Researcher: The target is the exodeoxyribonuclease 7 small subunit from a Marinimicrobia bacterium.

Target sequence: MKNNKKPKNFEDALNELEKLSEMIQNDSTKLEQMVEIFERGTYLSKYCKNKLEDIDEKISLLVKENNIIEEKEIS

Starting minibinder: MKKLKNLSKKERLLIELKEPLPRPKKDFHDKQIELHARIILKMMEKEGMSFEEAIEFLEKEFGSDADLFLQMKELKKKVEELEKEEKK

The two are predicted to dock like this:
Amino acid sequence: MKNNKKPKNFEDALNELEKLSEMIQNDSTKLEQMVEIFERGTYLSKYCKNKLEDIDEKISLLVKENNIIEEKEIS
Amino acid sequence: MKKLKNLSKKERLLIELKEPLPRPKKDFHDKQIELHARIILKMMEKEGMSFEEAIEFLEKEFGSDADLFLQMKELKKKVEELEKEEKK
């Protein structure tokens, strides 16, 4: 049974990825556990991608609203 | 006091928002690649699979959700690096 709980934030997701990498190095890890760890890692990666996309979108909106000079100064 | 004019627009906005700077997409990508490569290496060592057999097994279990074929070159390189580290 899969239990893909959403991480509380981006930092927790990264920390869990590191923890999973430590768990897989355990010599007693069985194939079924390897599959479970793989699935969780994939889920966490998607979560992190989505979080970064949300931040990029927020920044783009703020740039548009605040009229911040981008690199190009024509005037 | 002098403003730094060479900061990217994105970096200046993050400072003004008082939010932590976002970690690069590469940071979590690298962590995910390492995790998957370690799993593949473990499967090769404990189950006697080749790299390709491990990829096929995981793709069959997860289908397109794992992006394994898209990352195959990167994963193979990382597995080879990890193998060298374990060999003494």

Modeller: Every structure and ranking here comes from prediction, with no affinity measured.

Researcher: The first step substitutes H36Y and L41F in the binder. How does it fare?

Modeller: It ranks better and becomes the baseline. Like the histidine, Y36 lies against the target's F38, but it adds a hydrogen bond to target S45, plausibly through its longer reach. Binder position 41 makes no lasting contact either way, so tyrosine is the likelier contributor, though the two are not separated.

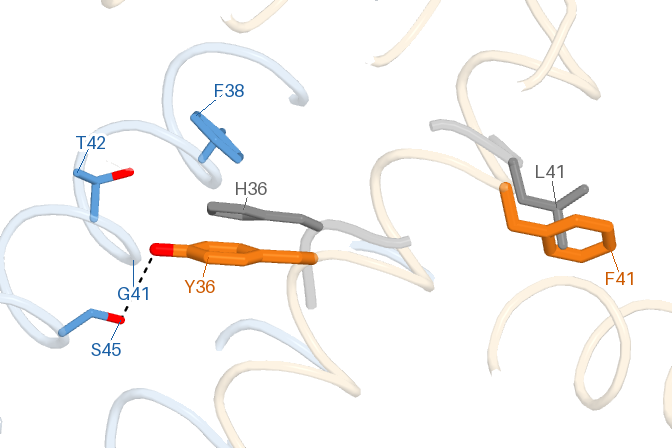
H36Y and L41F with target F38, G41, T42 and S45, showing old side chains in gray, new ones in orange and target residues in blue. Dashes in these pictures mark polar contacts in a single prediction; a bond that most other predictions lack is treated as absent in the text.

Researcher: What about L13F with E19Q?

Modeller: The ranking is about the same, so the baseline stays. Binder residue 13 loses its contact with target L62. Neutral Q19 gives up the salt bridge to target K58 and rests against target I59. Neither old contact appears essential.

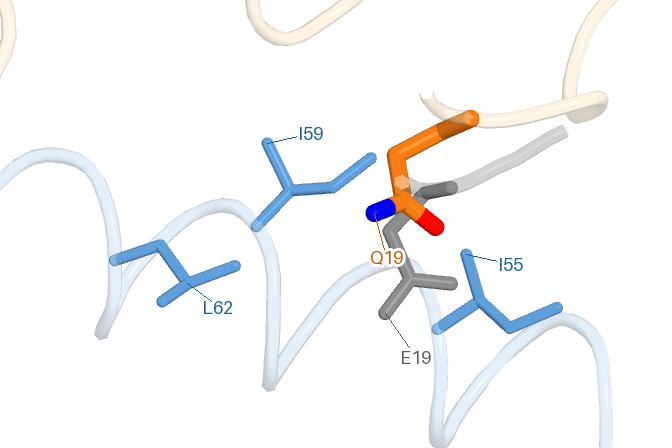
E19Q near target I55, I59 and L62, with the old binder laid onto the new pose.

Researcher: And L14M with A66G?

Modeller: These rank level with the baseline and are not kept. The binder's L14 sits against target I55 and I59, whereas methionine finds no stable partner. Removing the methyl group of binder A66 reduces its contact with target F38 to a graze of F38 and T42. Both losses seem tolerable.

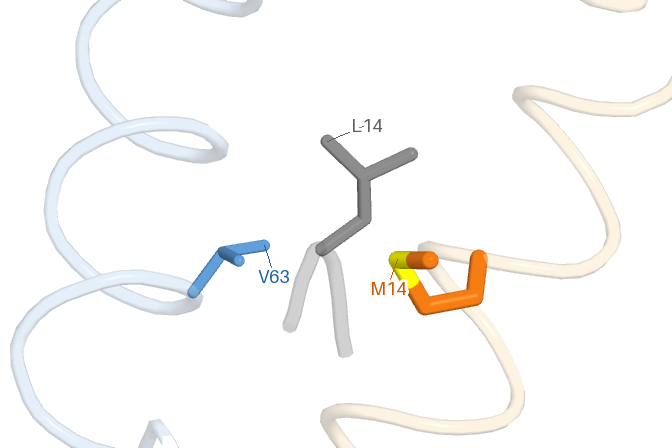
L14M near target V63, with the old binder superimposed on the new pose.

Researcher: Next come K9P, L13E and E19D.

Modeller: The ranking hardly moves, and the baseline stands. The binder loses K9's faint contact with target N66 and E70, L13's contact with target L62, and E19's salt bridge to target K58. None of the replacements engages the target, which suggests this end of the first helix contributes little in this pose.

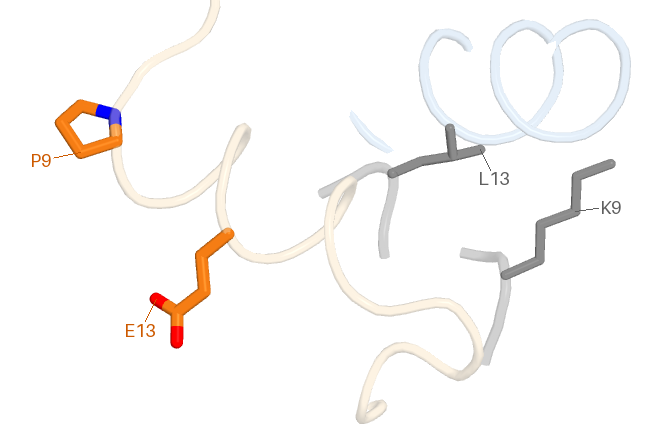
K9P and L13E, with the old binder laid onto the new pose and no target residue close enough to draw.

Researcher: What happens with P24A and K31W?

Modeller: The design ranks far worse, so both are dropped. Binder P24 touches target F10, while alanine only brushes target L52. Binder K31 lies along target L14 and L17 and pairs its charge with target E18; tryptophan keeps only L17. The binder's L35 also loses target L20 and S21. A bulky ring may disturb this central patch, but the alanine could share the blame.

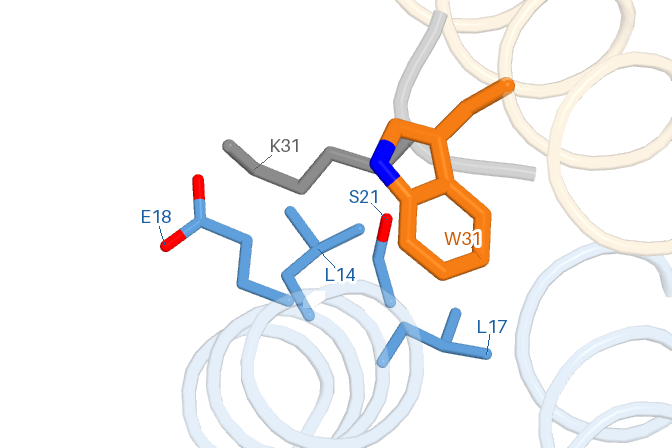
K31W beside target L14, L17, E18 and S21.

Researcher: How about L35N, F62I and D65E?

Modeller: That combination ranks far worse and is discarded. Binder N35 forms a hydrogen bond to target S21 and touches I24, but loses the leucine's contact with target L20. Binder I62 keeps target F38 and E39, trading V35 for T42, and E65 preserves the salt bridge to target K46. I suspect the cost is a polar amide in a hydrophobic site, although no substitution is isolated.

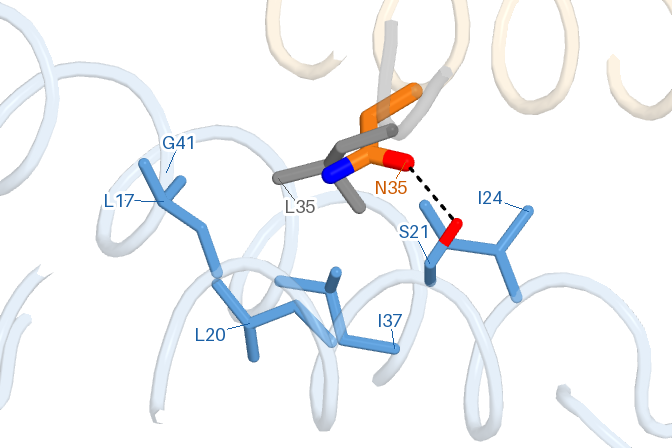
L35N among target L17, L20, S21, I24, I37 and G41.

Researcher: Suppose the binder takes L14D, R38A and D65H.

Modeller: It ranks far worse, leaving the baseline unchanged. Binder D14 loses target I55 and I59. The long binder R38 lies across target I24 and Q25, while alanine scarcely reaches I24. Binder H65 swaps the salt bridge with target K46 for contact with target T42. The shortened arginine or a negative charge near hydrophobic surface could each be responsible.

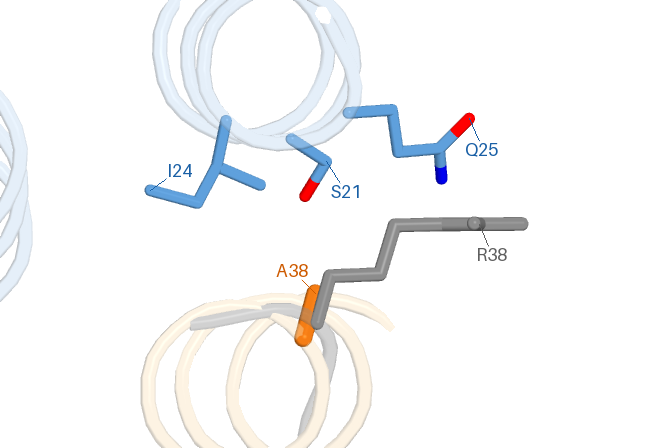
R38A opposite target S21, I24 and Q25.

Researcher: What do L14V and D65N do?

Modeller: They rank about the same and are not adopted. Binder V14 loses target I55 and I59, and N65 loses the salt bridge to target K46, while binder K9 picks up target V63. The previous step loses those same contacts, so its decline more likely reflects R38A or the particular residues introduced at 14 and 65.

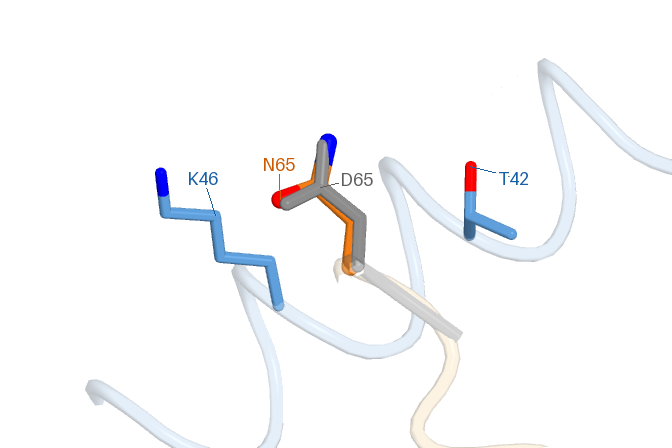
D65N near target T42 and K46.

Researcher: Now K10P, K18R and P20L?

Modeller: This design ranks better, and all three carry forward. Binder K18 has no regular partner, but R18 lies against target I59 and forms a salt bridge with target E70. P10 gives up the lysine's contact with target I59, and L20 loses the proline's faint touch on target I55. The pose shifts, bringing binder L7 and E11 against target I68 and binder L14 against target L62, while binder K31 loses its salt bridge to target E18. Moving a proline may reshape the helix, so arginine cannot take sole credit.

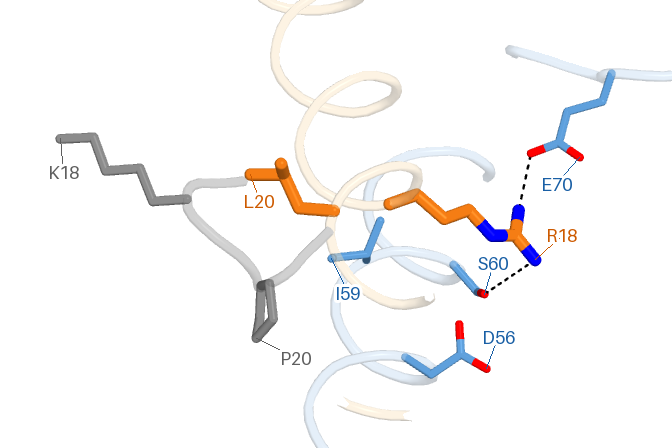
K18R and P20L near target D56, I59, S60 and E70, with the old binder laid onto the new pose.

Researcher: What comes of K31F with K42E?

Modeller: They rank far worse and are rejected. The complex cannot be placed reliably, so the new contacts are unknown. In the baseline, binder K31 lies on target L14 and L17, while binder K42 runs along target I24, Q25 and M34 and pairs with target D27. Glutamate there could repel D27, and an aromatic at 31 again accompanies a large decline. Either may matter.

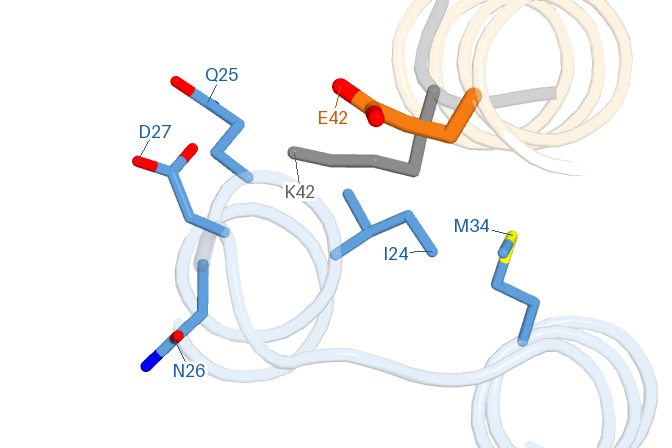
K42E with target I24, Q25, N26, D27 and M34.

Researcher: And L17M with D65N?

Modeller: There is no real change in rank, so the baseline holds. Binder M17 makes fuller contact with target I59 than leucine does, without evident benefit. Binder position 65 has no persistent partner in this pose with either residue.

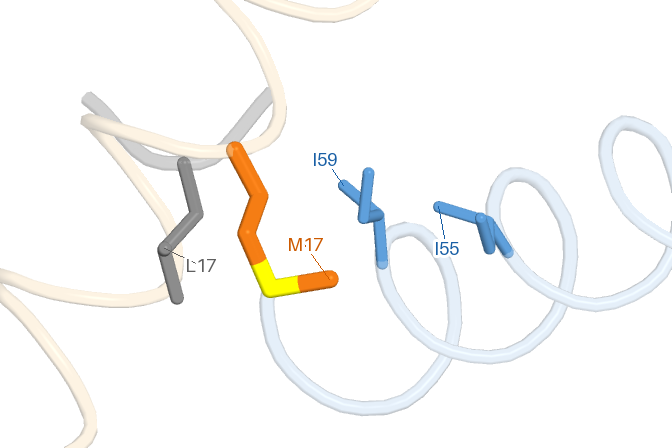
L17M beside target I55 and I59.

Researcher: How do L7F, E11D and D27E compare?

Modeller: They rank alongside the baseline, which stays. Binder F7 loses target I68, and the shorter D11 loses I68 too and only grazes target N66. Meanwhile the longer binder E27 reaches target L14 more fully, and binder K31 regains its salt bridge to target E18. Gains and losses may cancel.

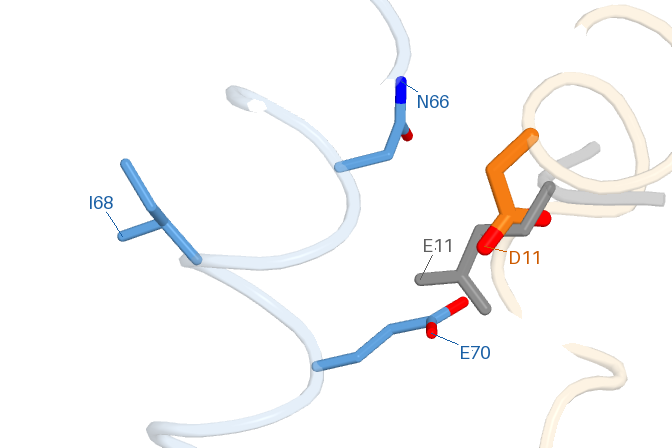
E11D near target N66, I68 and E70.

Researcher: What about F28I and F62M?

Modeller: The design ranks much the same and is set aside. Binder F28 spans target L14, L17, S45, C48, K49 and L52; the smaller isoleucine keeps the last three and adds F10. Binder M62 retains target F38 and E39, exchanging V35 for T42. Binder Q32 and Y36 lose their hydrogen bonds to target S45, though Q32 finds target K49. These sites seem to accept other hydrophobic shapes.

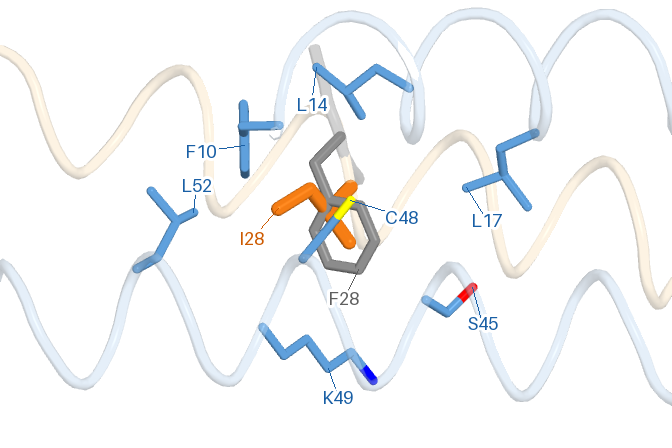
F28I among target F10, L14, L17, S45, C48, K49 and L52.

Researcher: Then L35F, K42R and L58M?

Modeller: These rank worse and are not kept. Binder F35 reaches target L17, L20, I37, F38 and G41 but loses S21, including a backbone hydrogen bond. Binder R42 bonds to the backbone of target I24 and Q25, yet loses target M34 and the salt bridge with D27. Binder M58 still meets target F38. The hydrogen bonds to target S45 disappear too, but the previous step tolerates that, so crowding at 35 or the lost lysine contacts seem likelier causes.

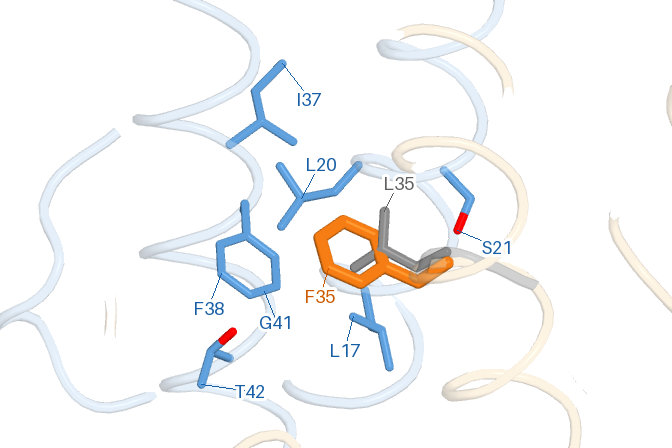
L35F among target L17, L20, S21, I37, F38, G41 and T42.

Researcher: What is the result of E11H, L21Q and E47K?

Modeller: The design ranks worse, so the baseline remains. Binder H11 keeps target N66 but loses I68, as does binder L7. Binder L21 covers target I55, D56 and I59, while polar glutamine retains only I55. Binder K47 touches target L31 just as glutamate does. Thinner hydrophobic coverage might explain the decline, but the contacts do not single out a substitution.

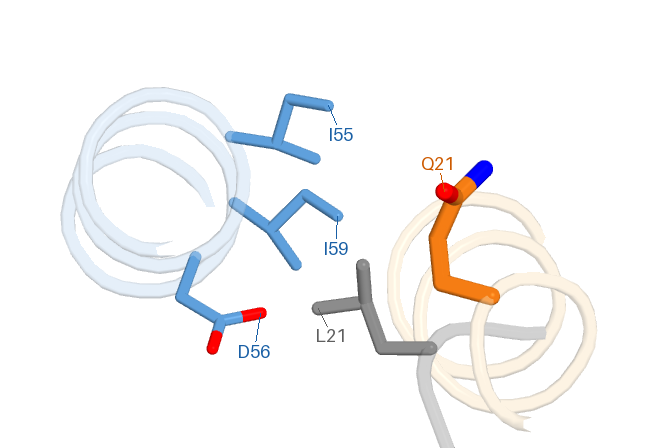
L21Q near target I55, D56 and I59.

Researcher: How does P24L with D27R do?

Modeller: It ranks better and becomes the new baseline. Binder D27 only skims target L14, whereas arginine lies against it and forms a salt bridge with target E11, placing a positive charge near an acidic partner. Binder L24 keeps the proline's contacts with target F10 and L52 and may make the helix more regular. Contacts also shift farther along, with binder L13 meeting target L62. Either substitution could contribute.

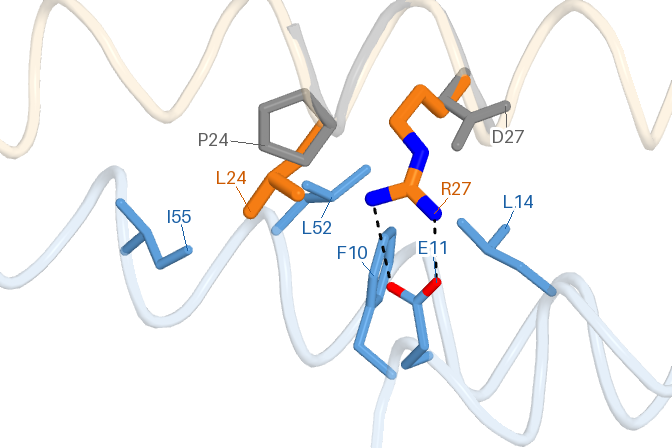
P24L and D27R with target F10, E11, L14, L52 and I55.

Researcher: And L21K with L68E?

Modeller: The rank is essentially unchanged, and neither is retained. Binder K21 keeps target I55, loses L52 and forms a salt bridge with target D56, but binder K25 loses its own bridge to D56. Likewise, binder E68 leaves target F38 to pair with target K49, while binder D67 loses that partner. The new salt bridges appear simply to replace existing ones.

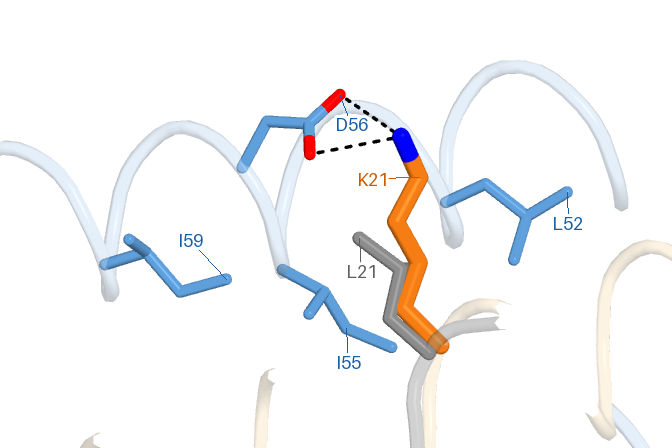
L21K near target L52, I55, D56 and I59.

Researcher: Which design is best overall?

Modeller: The one carrying K10P, K18R, P20L, P24L, D27R, H36Y and L41F. It ranks far better than the start, and its predicted interface is confident.

Final sequence: MKKLKNLSKPERLLIELRELLPRLKKRFHDKQIELYARIIFKMMEKEGMSFEEAIEFLEKEFGSDADLFLQMKELKKKVEELEKEEKK

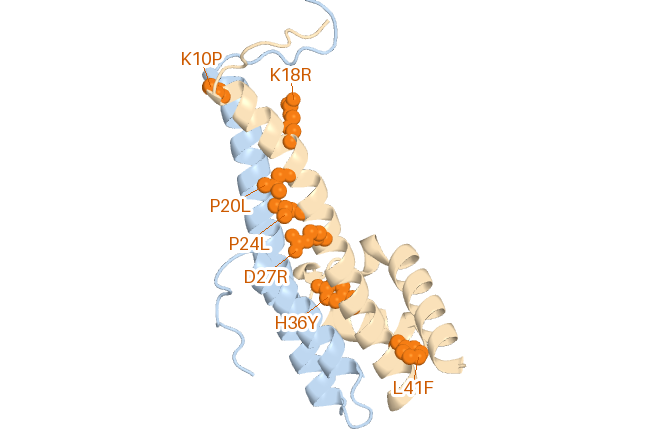
The whole final complex, with the target pale blue, the binder pale orange and side chains that differ from the start as orange spheres.

Researcher: What does this target want from a binder?

Modeller: The predictions favor a long helix presenting hydrophobic side chains: binder L21 and L24 around target L52, F28 against target L14, L17 and C48, L35 at target L20 and S21, and I39 at target I24, I37 and F38. Binder Y36, L58 and F62 also gather around target F38, with the tyrosine hydrogen bonding to target S45. Positions 28 and 62 appear to tolerate isoleucine and methionine, respectively.

Around that core, they favor long, positive side chains that can lie along the surface and reach an acid: binder R18 to target E70, R27 to E11, K31 to E18 and K42 to D27. Binder R38 supplies similar length across target I24 and Q25.

They argue against aromatics at binder position 31, asparagine or phenylalanine at 35, alanine at 38 and glutamate at 42, although each appears only alongside other substitutions. Salt bridges that merely take over an existing partner bring no predicted gain.